The starting design is an 89-residue minibinder that rests its second and third helices against a WYL domain-containing protein from Actinomadura.

Target sequence: MSFDRGRHAATTDRPTPHNRRREHLAALHAAIQVRPDMDGRLVQQRGVSWVNVSRYGKPRRAVNVSCDYRNGGWWFCWLADGSPIARVEDVAGCIDRLTRELNGTVT

Starting binder: LEEELRRLRELLREMARLGALSRPVVIEVVGGRPVFAEGSDPEVVRLITDTYLAYAKTAPTPEAAGARALETAIEKLRRRLAEYREERA

This is the structural model for those sequences.
């Protein structure tokens, strides 16, 4: 895990898209793992990365979150259809959406 | 930290007795970091390891990260055990 170069003058928009994507997904994963009601798995397979998210104890009812650059910034997106969830800066908002999706609440 | 480790070990032993683990879990804590015997239940190993690493990003010491991770793991594993018992009831 070699993220210390990300501390230099790197901007939020440009320098190493795969590193930025991975960093954002890792931050989401960490925020999930400290929650007792959720479980996240950071998956990395041959150049594709996402977080598999479920209610803890219910891994068969999971959703997958990817990270893409869109509309001038980085977004967490649903892997299944690519639609946006939240900007990567809004981790709490992303988690709120994930909680609603996993509990089946549509309000 | 030692209190959280004792409580976690008690819970894991109870879960093993009830068949709620795929295999027993043997855990130690070294400098705050959880360490596991070979053959421990791999999902429990992943749970505790990932939770420790998440807390380690912001915790002031490895010991603080360890204590918080074990507390969170206890709560998660209690949920797993409760669901296991409901399925068998």
């Amino acid at each position: 895990m070699s993220f210390d170069r990300g501390r230099h003058a790197a901007t939020t928009d440009r320098p190493t898209p795969h590193n930025r994507r991975r960093e954002h997904l890792a931050a989401l994963h960490a925020a999930i793992q400290v929650r007792p009601d959720m479980d996240g798995r950071l998956v990395q397979q041959r150049g594709v990365s996402w977080v598999n998210v479920s209610r803890y104890g219910k891994p068969r009812r999971a959703v997958n979150v990817s990270c893409d650059y869109r509309n001038g910034g980085w977004w967490f997106c649903w892997l299944a259809d690519g639609s946006p969830i939240a900007r990567v800066e809004d981790v709490a908002g992303c988690i709120d959406r994930l909680t609603r999706e996993l509990n089946g609440t549509v309000t | 930290l030692e209190e959280e480790l004792r409580r976690l070990r008690e819970l894991l032993r109870e879960m093993a007795r009830l068949g709620a683990l795929s295999r027993p879990v043997v855990i130690e804590v070294v400098g705050g970091r959880p360490v596991f015997a070979e053959g421990s239940d791999p999902e429990v190993v992943r749970l505790i390891t990932d939770t420790y690493l998440a807390y380690a990003k912001t915790a002031p010491t490895p010991e603080a990260a360890g204590a918080r991770a074990l507390e969170t793991a206890i709560e998660k594993l209690r949920r797993r055990l409760a669901e296991y018992r409901e399925e068998r009831a």

On the binder's second helix, E43 and R46 form salt bridges with target R41 and D39, while D50, A54, Y55 and K57 lie along the target helix from H29 to V34. The third helix covers the target's P36 loop, where binder K76 hydrogen-bonds to the backbone of target Q33, R35 and M38. Nothing here is measured: the structures and binding outcomes are all computed.

Does the variant with Y to F at position 55, E to K at 75 and E to D at 83 enhance binding?

Result: Yes, predicted binding improves, and this becomes the current lead. F55 still meets target V34 and K75 target P36, while D83 loses a faint contact. Phenylalanine may suit the nonpolar valine, but the contacts don't clearly explain the gain.

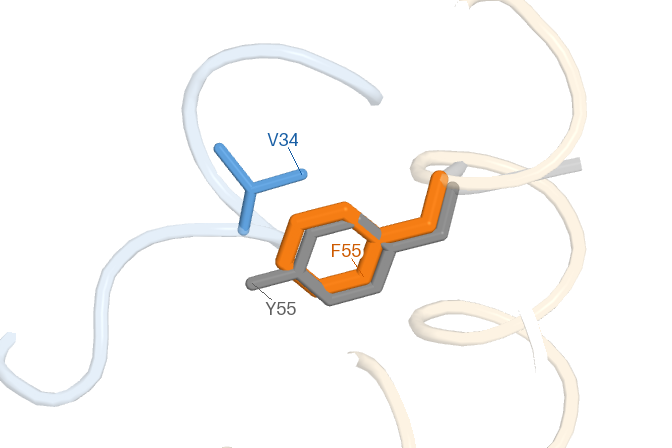
Y to F at position 55 beside target V34, with the old side chain gray, the new one orange and the target blue. Each close-up shows one of several predicted models, with close polar atoms joined by dashes; the text counts only contacts that most of the models share.

What's the likely effect of F to W at position 55 and K to R at 76?

Result: Likely a large loss in binding, with no reliable placement on the target. Arginine keeps the charge but may not fit the backbone site that holds lysine's compact tip. Tryptophan could also crowd target V34.

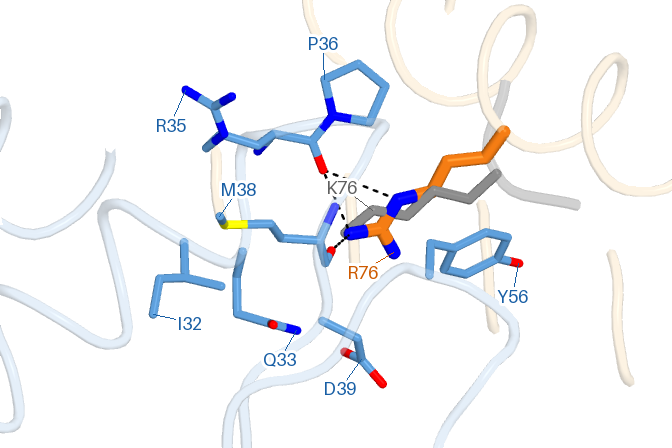
K to R at position 76, with target Q33, R35, P36, M38 and Y56.

How would binding shift with T to S at position 51 and K to L at 76?

Result: It would likely weaken sharply, and no convincing complex emerges. T51 only grazes target Q33, so the likelier cause is leucine, which cannot make lysine's side-chain hydrogen bonds.

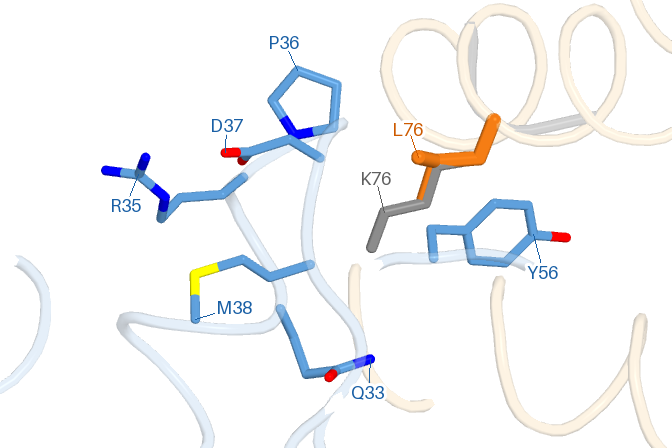
K to L at position 76, overlaid on the earlier design's pose, near target Q33, P36 and M38.

How do F to Y at position 55 and R to S at 79 affect binding?

Result: Neutral: predicted binding is about the same, and the current lead stays. Tyrosine still touches target V34, while serine gives up R79's hydrogen bond to the target P36 backbone, suggesting that bond is dispensable.

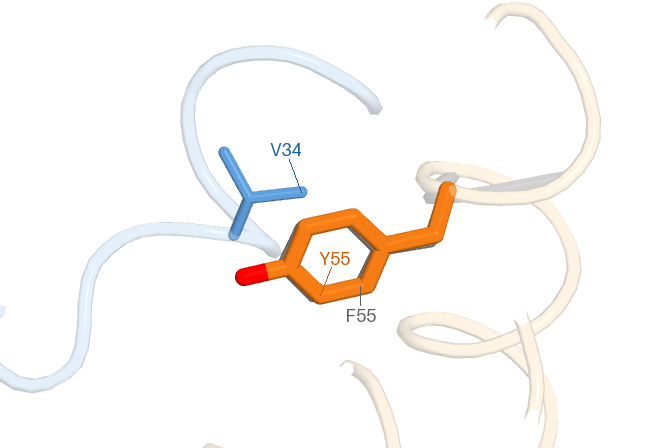
F to Y at position 55 beside target V34.

Do D to K at position 50 and K to L at 57 enhance binding?

Result: No, modelled binding falls steeply. K50 only brushes target H29 and Q33, and L57 scarcely reaches target A30. Binder K76 also loses its bond to target Q33. Reversing the charge at 50 may loosen this stretch, though either replacement could contribute.

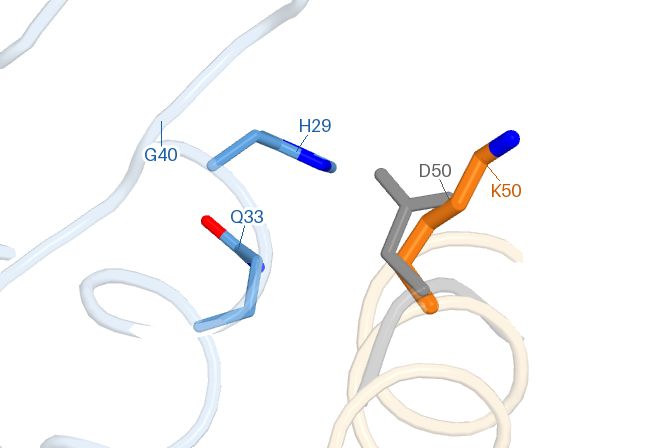
D to K at position 50, with target H29, Q33 and G40.

What should we expect from T to E at position 72 and K to T at 76?

Result: Likely a severe loss, with the binder's position left uncertain. Threonine is probably too short to reach lysine's backbone partners, and glutamate may sit poorly near the carbonyl oxygens of the target loop.

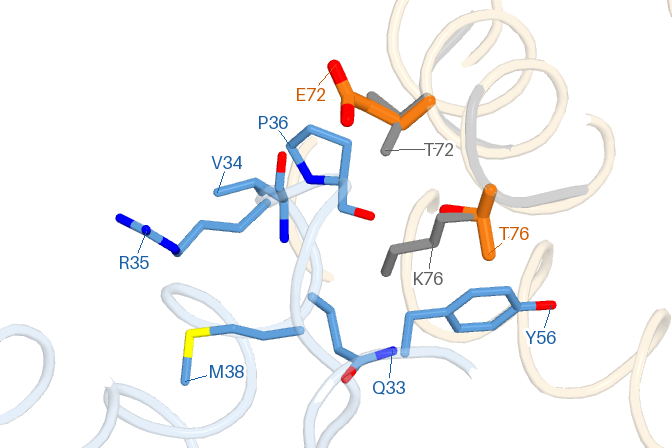
K to T at position 76 and T to E at 72, overlaid on the earlier design's pose, near target Q33 through P36.

How would binding shift with V to A at position 45, T to I at 51 and R to S at 79?

Result: It would probably weaken greatly, and no dependable pose is found. S79 is tolerated in an earlier variant and V45 has no lasting target contact, so suspicion falls on isoleucine, which may be too bulky beside target Q33.

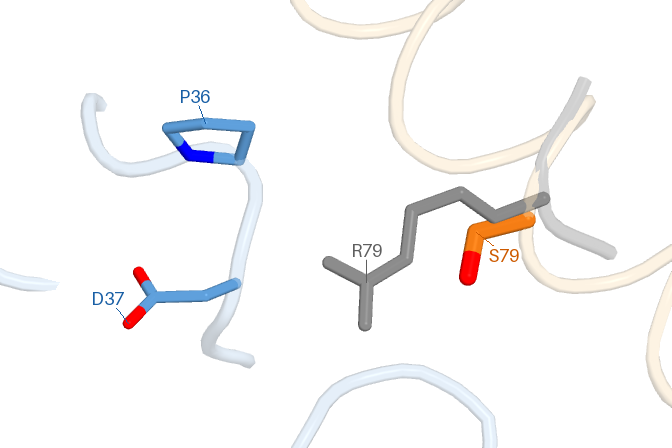
R to S at position 79, with target P36 and D37.

What is the effect of L to M at position 77 and R to F at 79?

Result: Favourable: predicted binding improves, and both replacements join the current lead. F79 trades a backbone hydrogen bond for contact with target Y56, plausibly a good aromatic pairing, while M77 makes no stable target contact. Binder D83 now bonds to the target G57 backbone and E86 meets target K58, although K76 loses its bonds to target R35 and M38.

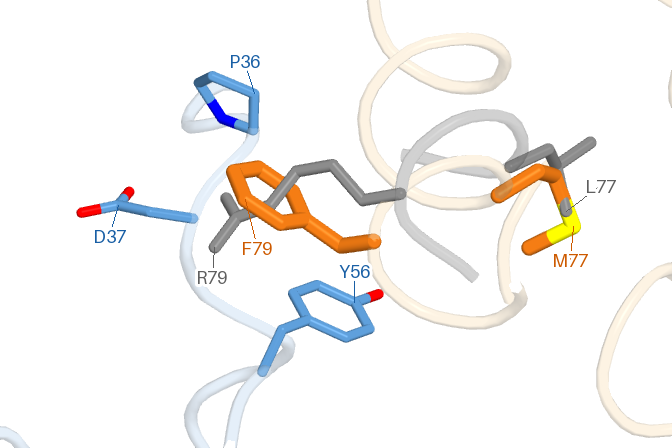
R to F at position 79 and L to M at 77, with target P36, D37 and Y56.

Does the variant with E to R at position 43, D to Q at 50 and F to Y at 55 enhance binding?

Result: No, predicted binding drops heavily, without a trustworthy pose. Arginine would turn the salt bridge with target R41 into repulsion, and removing the charge at 50 may add to the cost.

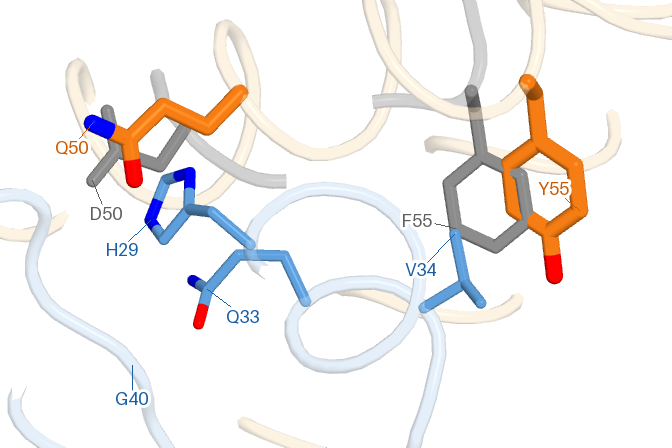
D to Q at position 50 and F to Y at 55, with target H29, Q33 and V34.

What's the likely effect of R to H at position 46 and D to E at 83?

Result: Likely a major loss, with no clear docking arrangement. R46 pairs with target D39 and bonds to the target G40 backbone, and the shorter, mostly neutral histidine probably cannot do both. Lengthening D83 may also disturb its bond to target G57.

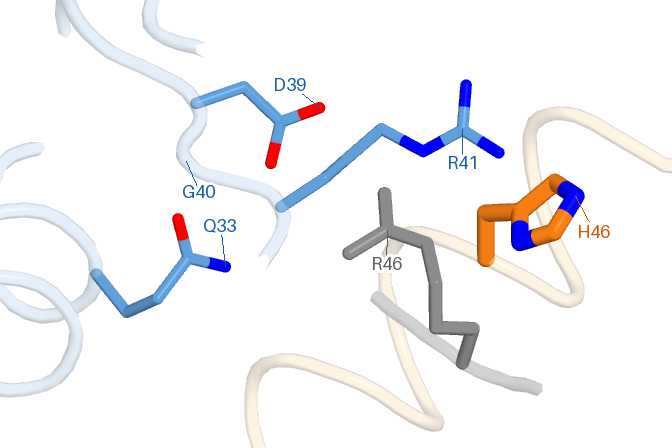
R to H at position 46, with target D39, G40 and R41.

How would binding shift if the binder took on D to E at position 50 and E to R at 86?

Result: It would probably strengthen, and this variant becomes the current lead. Where aspartate simply rests against target H29 and Q33, the longer glutamate hydrogen-bonds to both, despite the like charge of target D39 nearby. R86 keeps the contact with target K58 and adds a bond to the target G57 backbone. Extra reach may help at either site.

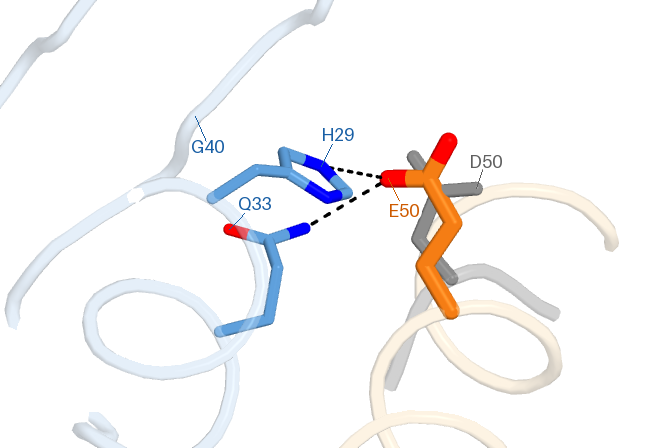
D to E at position 50, with target H29, Q33 and G40.

How do L to N at position 47 and A to Y at 54 affect binding?

Result: Unfavourable: modelled binding suffers badly. N47 gains a hydrogen bond to target D39, and Y54 extends from target A30 to V34, but binder K57, T72 and K75 lose their contacts. The large ring may prop the surfaces apart.

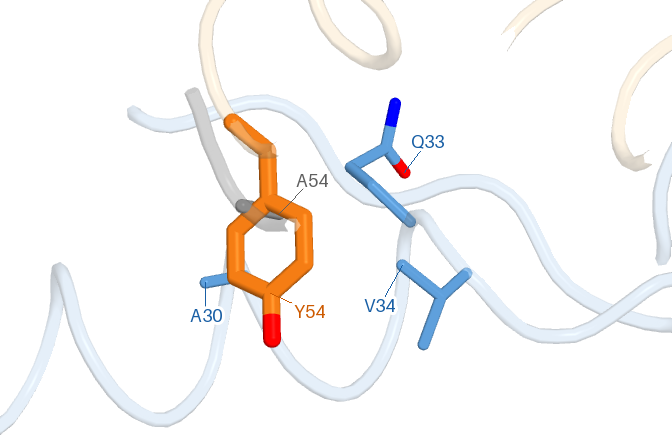
A to Y at position 54, with target A30, Q33 and V34.

Do F to L at position 55 and R to L at 85 enhance binding?

Result: No, binding is predicted to be much weaker. L55 still meets target V34, and position 85 stays off the interface, but binder K57 and T72 lose contacts and D83 loses its hydrogen bond. An aromatic ring at 55 may help seat the helices, though its effect isn't isolated.

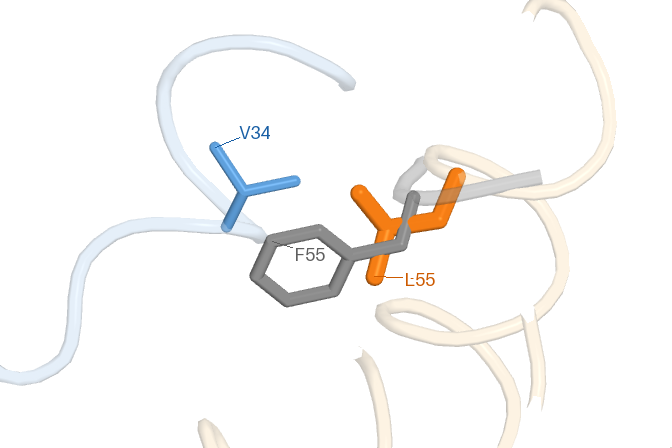
F to L at position 55 beside target V34.

What's the likely effect of T to N at position 51 and F to N at 55?

Result: Likely a steep loss, and the binder cannot be placed reliably. T51 hardly touches the target, so the simpler inference is that small, polar asparagine is a poor substitute for the ring against target V34.

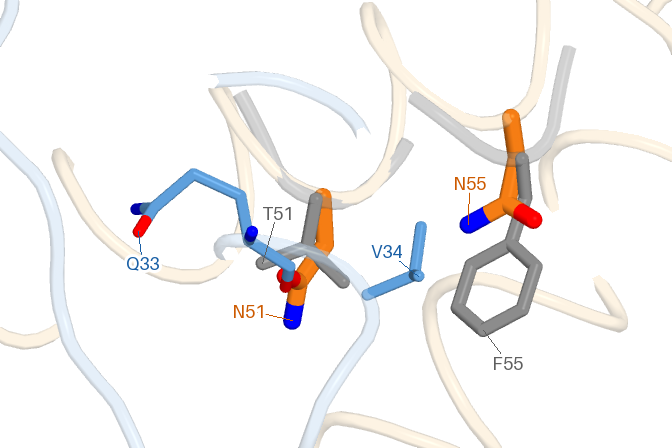
T to N at position 51 and F to N at 55, with target Q33 and V34.

How would binding shift with T to L at position 72 and R to K at 86?

Result: It would likely weaken. L72 broadens its contact from target P36 to V34 and R35, but K86 lets go of target G57 and K58, and binder K75 and F79 leave target P36. Positive charge alone seems insufficient at 86, and leucine may displace its neighbours.

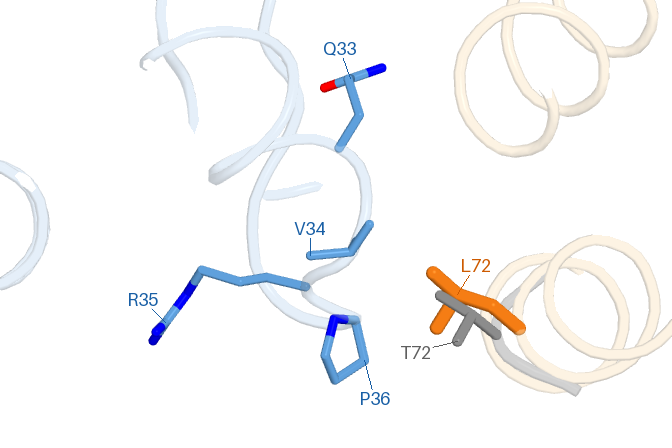
T to L at position 72, with target V34, R35 and P36.

What is the effect of R to V at position 46, F to V at 55 and K to R at 57?

Result: Unfavourable: predicted binding suffers greatly, with no settled pose. Valine cannot form R46's salt bridge to target D39 and offers target V34 less surface than F55 does. The part played by R57, near target A30, can't be separated.

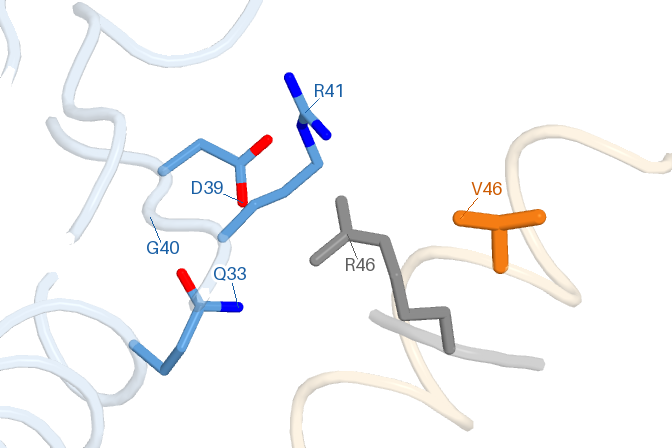
R to V at position 46, with target D39, G40 and R41.

The best design overall carries F55, K75 and D83, then M77 and F79, then E50 and R86. It is predicted to bind far better than the start, with a confidently modelled interface.

Final binder: LEEELRRLRELLREMARLGALSRPVVIEVVGGRPVFAEGSDPEVVRLITETYLAFAKTAPTPEAAGARALETAIKKMRFRLADYRRERA

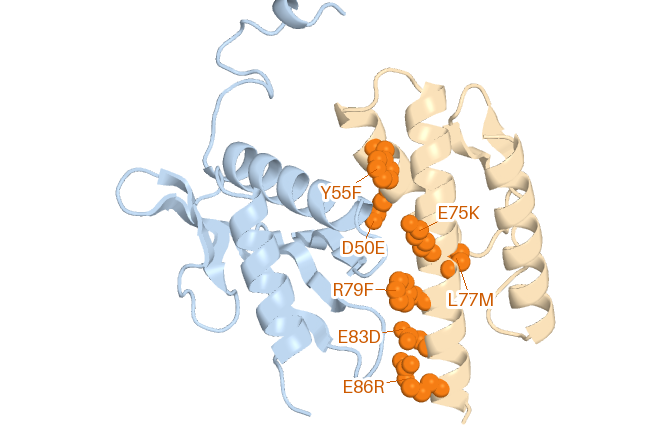
The final complex, with the target pale blue, the binder pale orange and side chains that differ from the start as orange spheres.

On the binder's second helix, the predictions favour E43 and R46 opposite target R41 and D39, an acid at 50 long enough to bond to target H29 and Q33, a small residue at 54, and phenylalanine or tyrosine at 55 against target V34. On the third, they favour lysine at 76 for the target backbone, phenylalanine at 79 beside target P36 and Y56, and D83 and R86 reaching target G57.

They argue against replacing K76, even with arginine, breaking the salt bridges, removing the acid at 50, adding bulk at 51 or 54, and putting tryptophan or a non-aromatic residue at 55. Because every variant combines replacements, each of these preferences remains an inference.